Substitutions in a minibinder against a bacterial MaoC-like domain-containing protein

Target sequence: MKVGQRLPDLVRTVTLTDMVAYGGATWDSHRLHYDPSFAVSAGMERPVVDGQMLGALFGEQLTRCLEKGQWISRLFFRNTAPTYANETVVCEAEVIGVDDGLTVIRLRASVGNRLVVAAAGAELSTTAM

Starting binder sequence: SNEAVETAESLARQIIHILRKPEPDWETVGFLLGALLGLLIRHPDSKRIQKAMRDVIAELKKQ

Folding the sequences together gives this model.
């Protein structure tokens, strides 16, 4: 990998069914993430995608692009705006640093022209085989 | 699909590698486990993705 390289986008429609299954599997069953009536009462249009699911999308995206001996040694982000059920998320990744077995990635995610994750990053480490 | 299976197996190897460190980065484990769960949810009948998850669970039980 080299600085300025864009890694392939991950495009994912996050369905309400996926959100319900994810909440059950992770023991994170907050009603905001699956209950339409609760979401509306909280001022949201629809159920909100769990922030951990967005981190999982970045984890999947980067894993598809790993070079031999690379692994994700750090993954972090903060939501900028809500992502709603059944929206299509585009995950973007750019290499912004390469130094001595460490690759630094800038991550962002959007729904259409709405930026839902603006400040995210990852570190890819390479270990001797 | 073959890509999903390879991704799941890579996720499992990465999670296991992290868990075997003296101080695992649990936040990163959480996101990678979430990715593996997402693949399992989308491909529930894949024996190889099921095995990838079982291997991670086995390592977690050693913690």

All structures, and all judgments of whether binding rose, fell or held steady, were computed rather than measured.

Round 1 changed binder glutamine 14 to tyrosine. In the first helix, Gln14 had hydrogen-bonded to target Thr63 and the Ile72 backbone while touching Leu66 and Trp71. Predicted binding moved sharply downward, and the starting design remained the baseline. The variant could not be placed reliably on the target. A bulky ring probably could not reproduce the amide's hydrogen bonds in the available space.

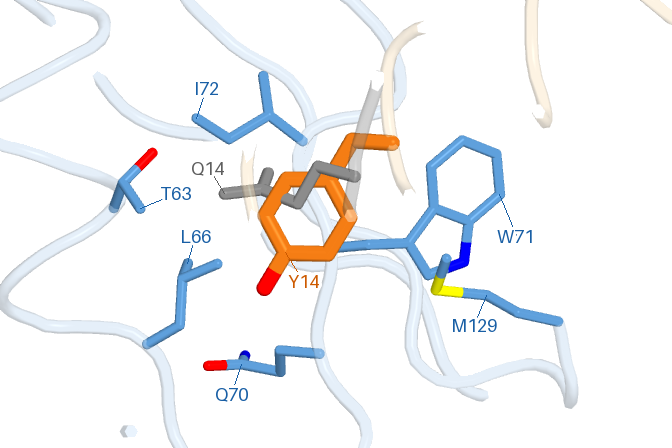
Glutamine 14 to tyrosine near target Thr63, Trp71 and Ile72, with the old side chain gray, the new one orange and target residues blue. The close-ups each come from a single predicted structure, whose polar contacts are dashed; the text follows the consensus of the predictions, so the two can differ.

Round 2 changed binder glutamate 3 to methionine, early in the first helix, where Glu3 lay against target Arg64. The variant kept roughly the same predicted affinity and was not adopted. Met3 also lay against Arg64, suggesting that the negative charge had contributed little.

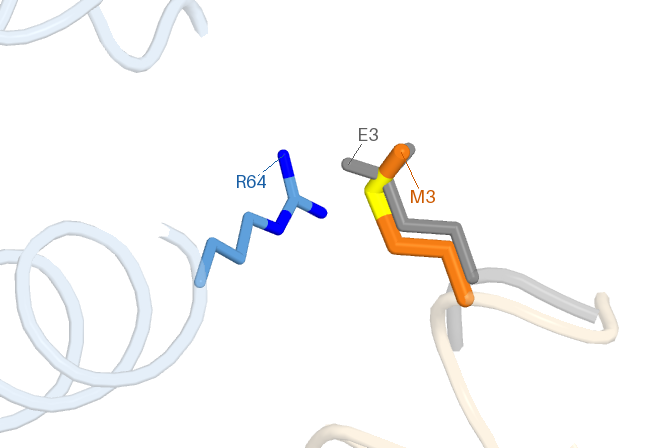
Glutamate 3 to methionine beside target Arg64.

Round 3 changed binder threonine 7 to tyrosine. This first-helix residue had rested on target Thr63 and Arg64. Modelled binding after the substitution was greatly reduced, and the baseline stood. Tyr7 retained Arg64 but lost Thr63, perhaps because the ring was too large to nestle against the target helix.

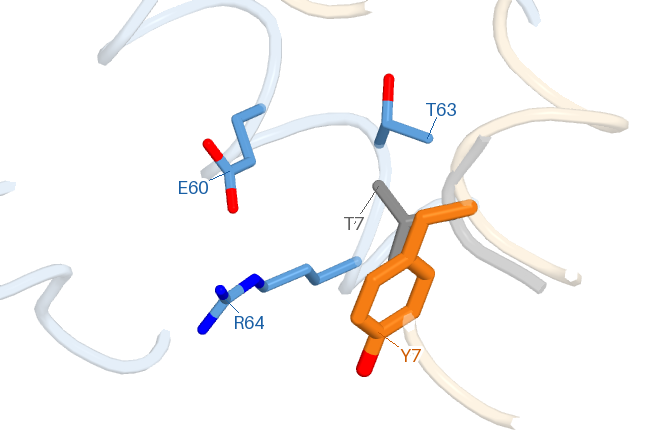
Threonine 7 to tyrosine with target Glu60, Thr63 and Arg64.

Round 4 changed binder leucine 39 to tyrosine in the second helix, where Leu39 contacted target Glu60. Relative to the baseline, the substitution was predicted to strongly disfavor complex formation, and it was dropped. Tyr39 hydrogen-bonded to Glu60 and Arg64, and new contacts appeared elsewhere, but binder Thr7 lost its packing against target Thr63 and Gln14 its hydrogen bond to it. Accommodating the ring may have shifted the binder at a cost the new bonds could not repay.

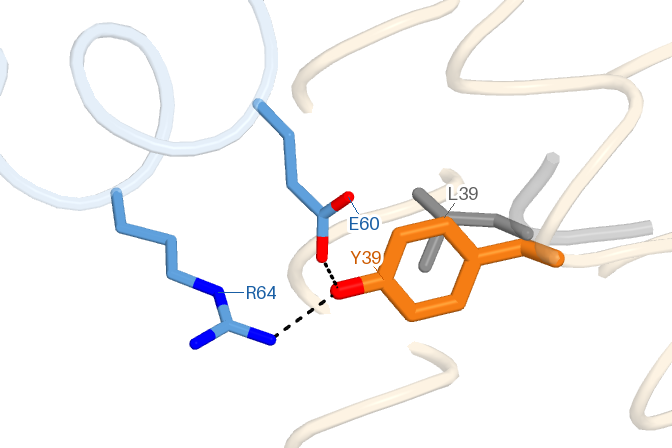
Leucine 39 to tyrosine with target Glu60 and Arg64.

Round 5 changed binder phenylalanine 31 to serine. From the second helix, Phe31 had reached target Gln52, Gly55, Leu75 and Phe77. In silico, affinity improved, and this variant became the baseline. Ser31 touched only Gly55 and Leu75. The shorter reach did not itself explain the gain, but a small side chain may have let the helix settle more comfortably over Gly55.

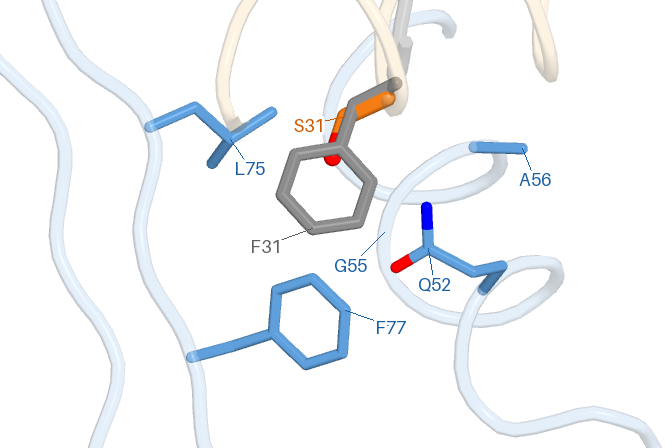
Phenylalanine 31 to serine among target Gln52, Gly55, Leu75 and Phe77.

Round 6 changed binder glutamate 27 to alanine and alanine 35 to glutamate, both in the second helix. Glu27 had leaned on target Phe76, and Ala35 on Ala56 and Glu60. Predicted binding fell steeply, and neither substitution was kept. No dependable binding arrangement emerged. Glu35 may have been crowded and repelled by target Glu60, although the shortening of residue 27 could also have mattered.

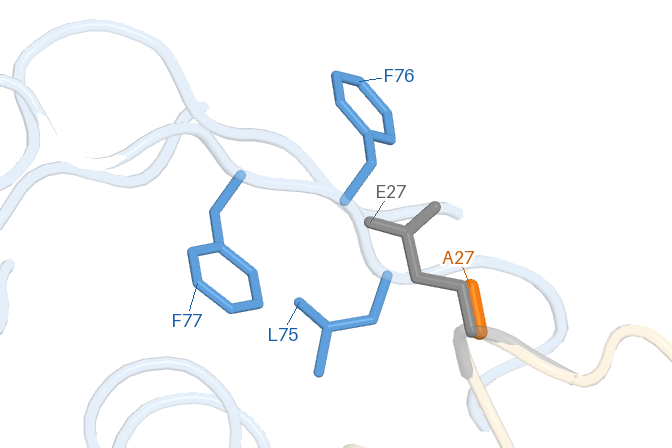
Glutamate 27 to alanine, overlaid on the earlier design's pose, with target Leu75, Phe76 and Phe77.

Round 7 changed binder leucine 11 to serine and isoleucine 18 to threonine. These first-helix residues had contacted target Thr63 and Trp71, respectively. The variant lost much of its predicted affinity and was discarded. Ser11 hydrogen-bonded to Thr63, but binder Gln14 no longer did, and Thr18 left Trp71 and only grazed Ile72. Smaller, polar side chains probably made poor replacements for hydrophobic packing, though the two effects were not separated.

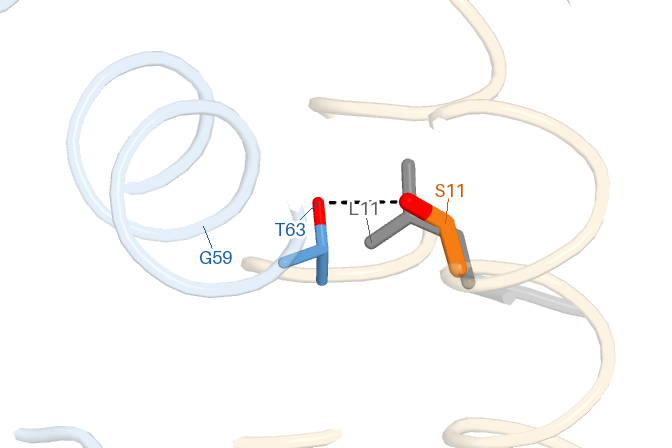
Leucine 11 to serine with target Gly59 and Thr63.

Round 8 changed binder glutamate 3 to lysine and serine 31 to leucine. In the baseline, Glu3 brushed target Arg64, and Ser31 met Gly55 and Leu75. Computed binding after these substitutions was much weaker, so the baseline was retained. Lys3 still brushed Arg64, while Leu31 additionally reached Phe77, as phenylalanine had. Renewed bulk at position 31 was a plausible cause, in line with round 5, but so was a positive charge near Arg64.

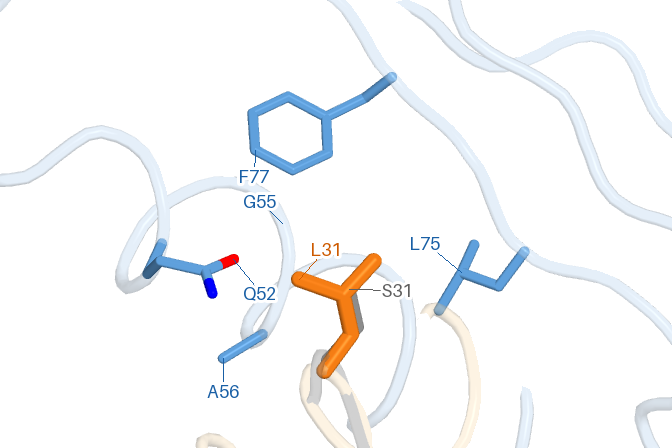
Serine 31 to leucine among target Gly55, Leu75 and Phe77.

Round 9 changed binder isoleucine 18 to methionine and arginine 42 to methionine. Ile18 had rested on target Trp71. Arg42, in the second helix, had formed a salt bridge with target Glu60 while lying near the like charges of Arg12 and Arg64. Relative to the baseline, the pair appeared in the model to strongly disfavor association and was rejected. Met18 moved to Ser73, Met42 touched Asp18, and the hydrogen bond from binder Gln14 to target Thr63 disappeared. Any relief from repulsion was presumably outweighed by losing the salt bridge, the Trp71 packing or both.

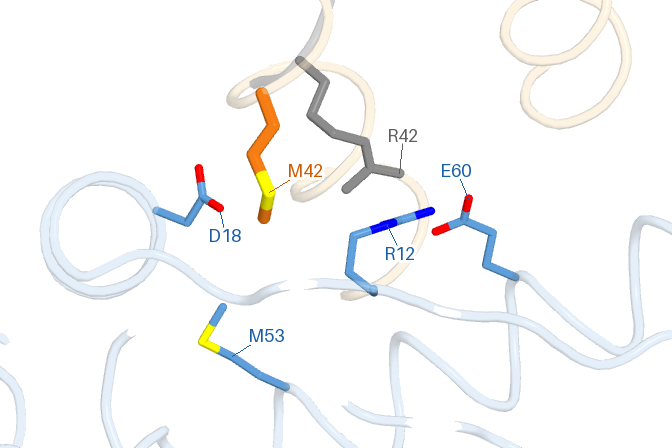
Arginine 42 to methionine with target Arg12, Asp18 and Glu60.

Round 10 changed binder isoleucine 41 to glutamine in the second helix, where Ile41 lay against target Ala21. In silico, affinity was on par with the baseline, which stayed in place. Gln41 only skimmed Ala21 and Tyr22, and binder Leu32 lost contact with target Ile72. Neither hydrophobic contact appeared essential.

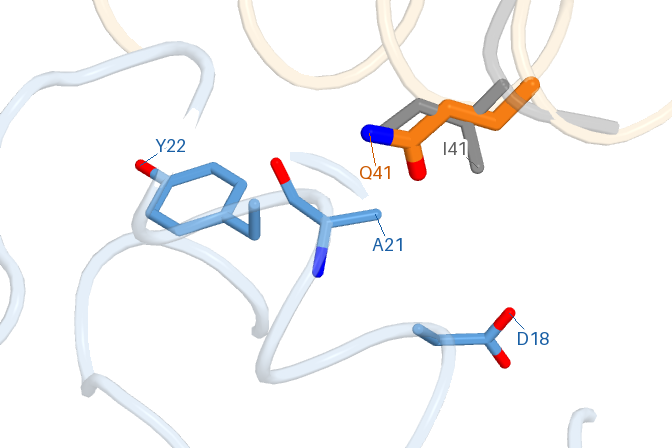
Isoleucine 41 to glutamine with target Asp18, Ala21 and Tyr22.

Round 11 changed binder glutamate 3 to lysine and histidine 17 to aspartate, both in the first helix. Glu3 had grazed target Arg64, and His17 had lain against Trp71. Predicted binding went far down, and the pair was set aside. Lys3 pressed against Arg64, whereas Asp17 made no persistent target contact. A short, charged side chain was probably a poor partner for the tryptophan ring, but Lys3, shared with round 8, may also have contributed.

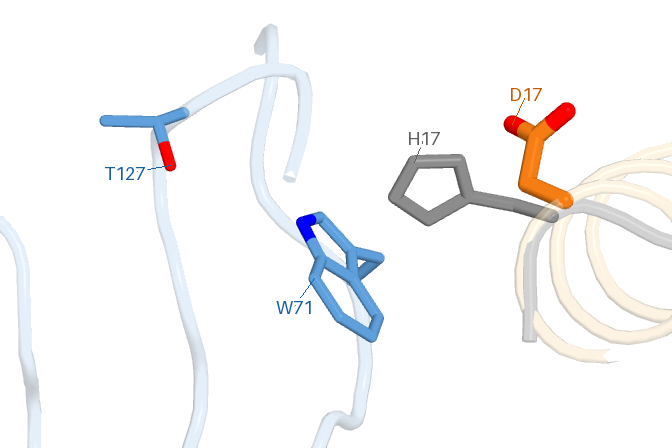
Histidine 17 to aspartate with target Trp71 and Thr127.

Round 12 changed binder aspartate 25 to glutamate in the loop between the helices, where Asp25 lightly touched target Ser73 and Arg74. The variant's predicted affinity was essentially preserved, and the baseline was unchanged. Glu25 made the same faint contacts, so the extra length apparently offered nothing.

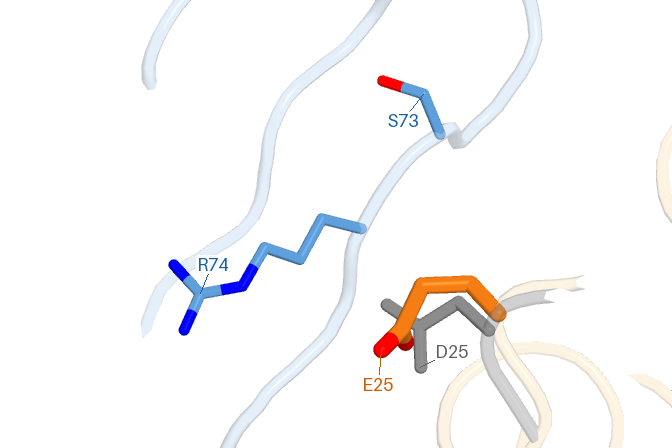
Aspartate 25 to glutamate beside target Ser73 and Arg74.

Round 13 changed binder leucine 11 to valine and isoleucine 18 to lysine, at the positions facing target Thr63 and Trp71. Modelled binding dropped substantially, and neither was carried forward. Val11 still touched Thr63, and Lys18 hydrogen-bonded to the Ser73 backbone. However, binder residues 18 and 21 both lost Trp71, and Gln14 lost its bond to Thr63. As in rounds 7 and 9, this pointed to a need for isoleucine's fit against the tryptophan, although position 18 was never varied alone.

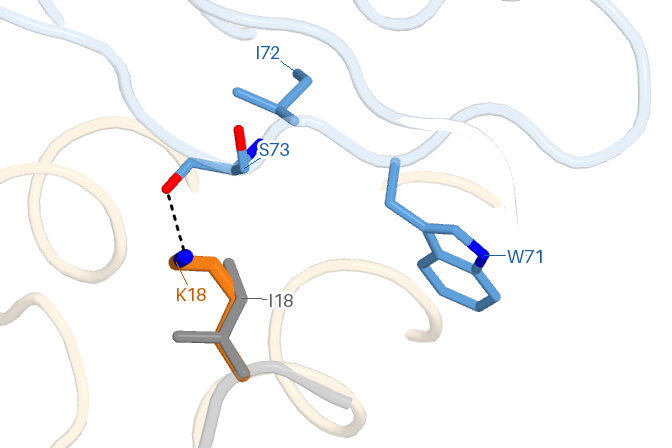
Isoleucine 18 to lysine with target Trp71, Ile72 and Ser73.

Round 14 changed binder lysine 21 to arginine and glycine 30 to arginine. Lys21, in the loop, had contacted target Trp71, while Gly30, in the second helix, had scarcely reached Gln52. Relative to the baseline, the pair was predicted to favor complex formation, and it became the new baseline. Arg21 stayed on Trp71, and Arg30 both lay against and hydrogen-bonded to Gln52. Arginine's flat, charged tip suits aromatic rings, and replacing glycine tends to stabilize a helix, so either substitution could have helped.

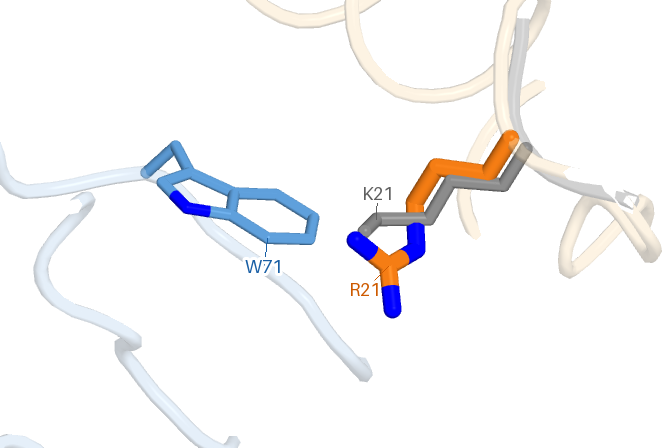
Lysine 21 to arginine beside target Trp71.

Round 15 changed binder serine 10 to glycine and arginine 21 to lysine. Ser10, in the first helix, had brushed target Thr63 and Leu66, and Arg21 had rested on Trp71. In silico, affinity declined, so the baseline held. Gly10 grazed only Thr63, and Lys21 remained on Trp71. Glycine may have loosened the helix, or lysine may have matched the ring less well.

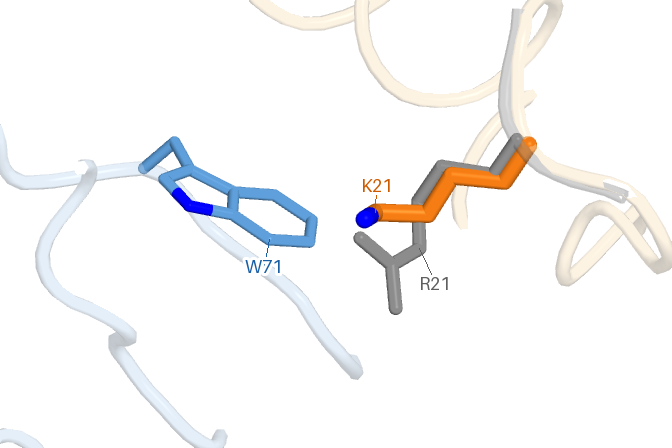
Arginine 21 to lysine beside target Trp71.

Round 16 changed binder glutamate 3 to asparagine and glutamine 14 to proline. Glu3 had marginal contact with target Arg64, while Gln14 touched Trp71 and hydrogen-bonded to Thr63 and the Ile72 backbone. Predicted binding shifted steeply downward, and the variant was abandoned. Asn3 had no lasting contact, and Pro14 met Trp71 and Met129 without either hydrogen bond. Binder Arg21 also left target Trp71, and Arg30 lost its packing against Gln52. Proline, which disrupts helices and cannot donate hydrogen bonds, was the likelier cause.

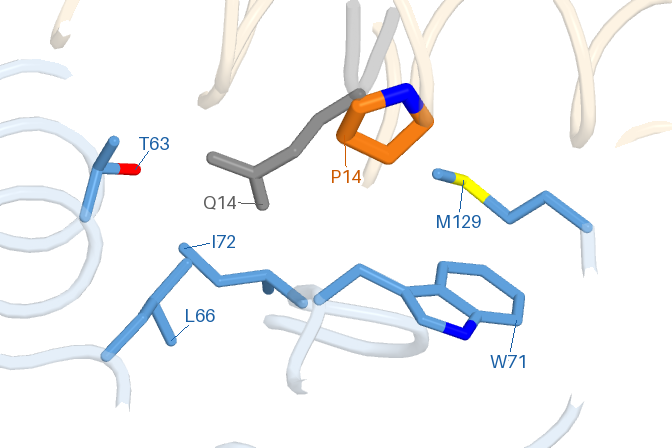
Glutamine 14 to proline among target Thr63, Trp71, Ile72 and Met129.

Round 17 changed binder asparagine 2 to serine, at the start of the first helix, and glutamate 23 to arginine, in the loop. Neither original residue consistently touched the target. The variant gained predicted affinity and became the baseline. Neither new residue made a steady contact either, so the contacts did not explain the gain.

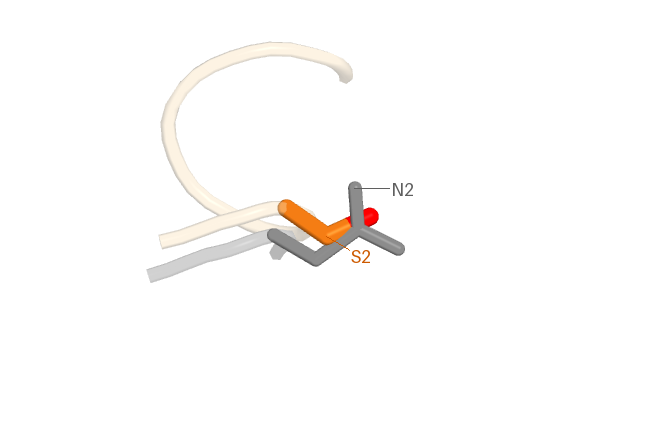
Asparagine 2 to serine, with no target residue close enough to be drawn.

That variant was the best overall, carrying Ser2, Arg21, Arg23, Arg30 and Ser31. Its interface was modelled with confidence, and it was predicted to bind far better than the starting design.

Final binder sequence: SSEAVETAESLARQIIHILRRPRPDWETVRSLLGALLGLLIRHPDSKRIQKAMRDVIAELKKQ

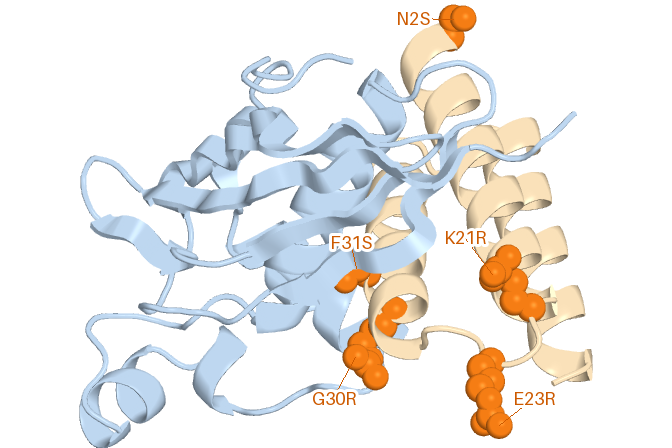
The final complex, with the target pale blue, the binder pale orange and side chains that differ from the start as orange spheres.

For this target, the predictions favored a first helix with compact Thr7 and hydrophobic Leu11 against target Thr63, and with Gln14 bridging Thr63 and the Ile72 backbone. That Thr63 hydrogen bond vanished in several of the poorest variants. Target Trp71 was best served by a ring, a branched hydrophobic side chain and a long cationic one, supplied by binder His17, Ile18 and Arg21, though these preferences came from paired substitutions.

Along the second helix, the predictions favored small residues at binder positions 31 and 35, facing target Gly55 and Ala56. The best design also had Thr28 bonded to the target's Leu75 backbone, Arg30 reaching target Gln52 and Arg42 paired with target Glu60. Binder positions 3, 25 and 41 tolerated methionine, glutamate and glutamine, respectively. The predictions argued against tyrosine at 7, 14 or 39 and bulk at 31, and, less certainly, against proline at 14, an acid at 17 or 35, lysine at 3 and replacing Ile18. New hydrogen bonds were not enough when they came at the expense of the established contacts with target Thr63 and Trp71.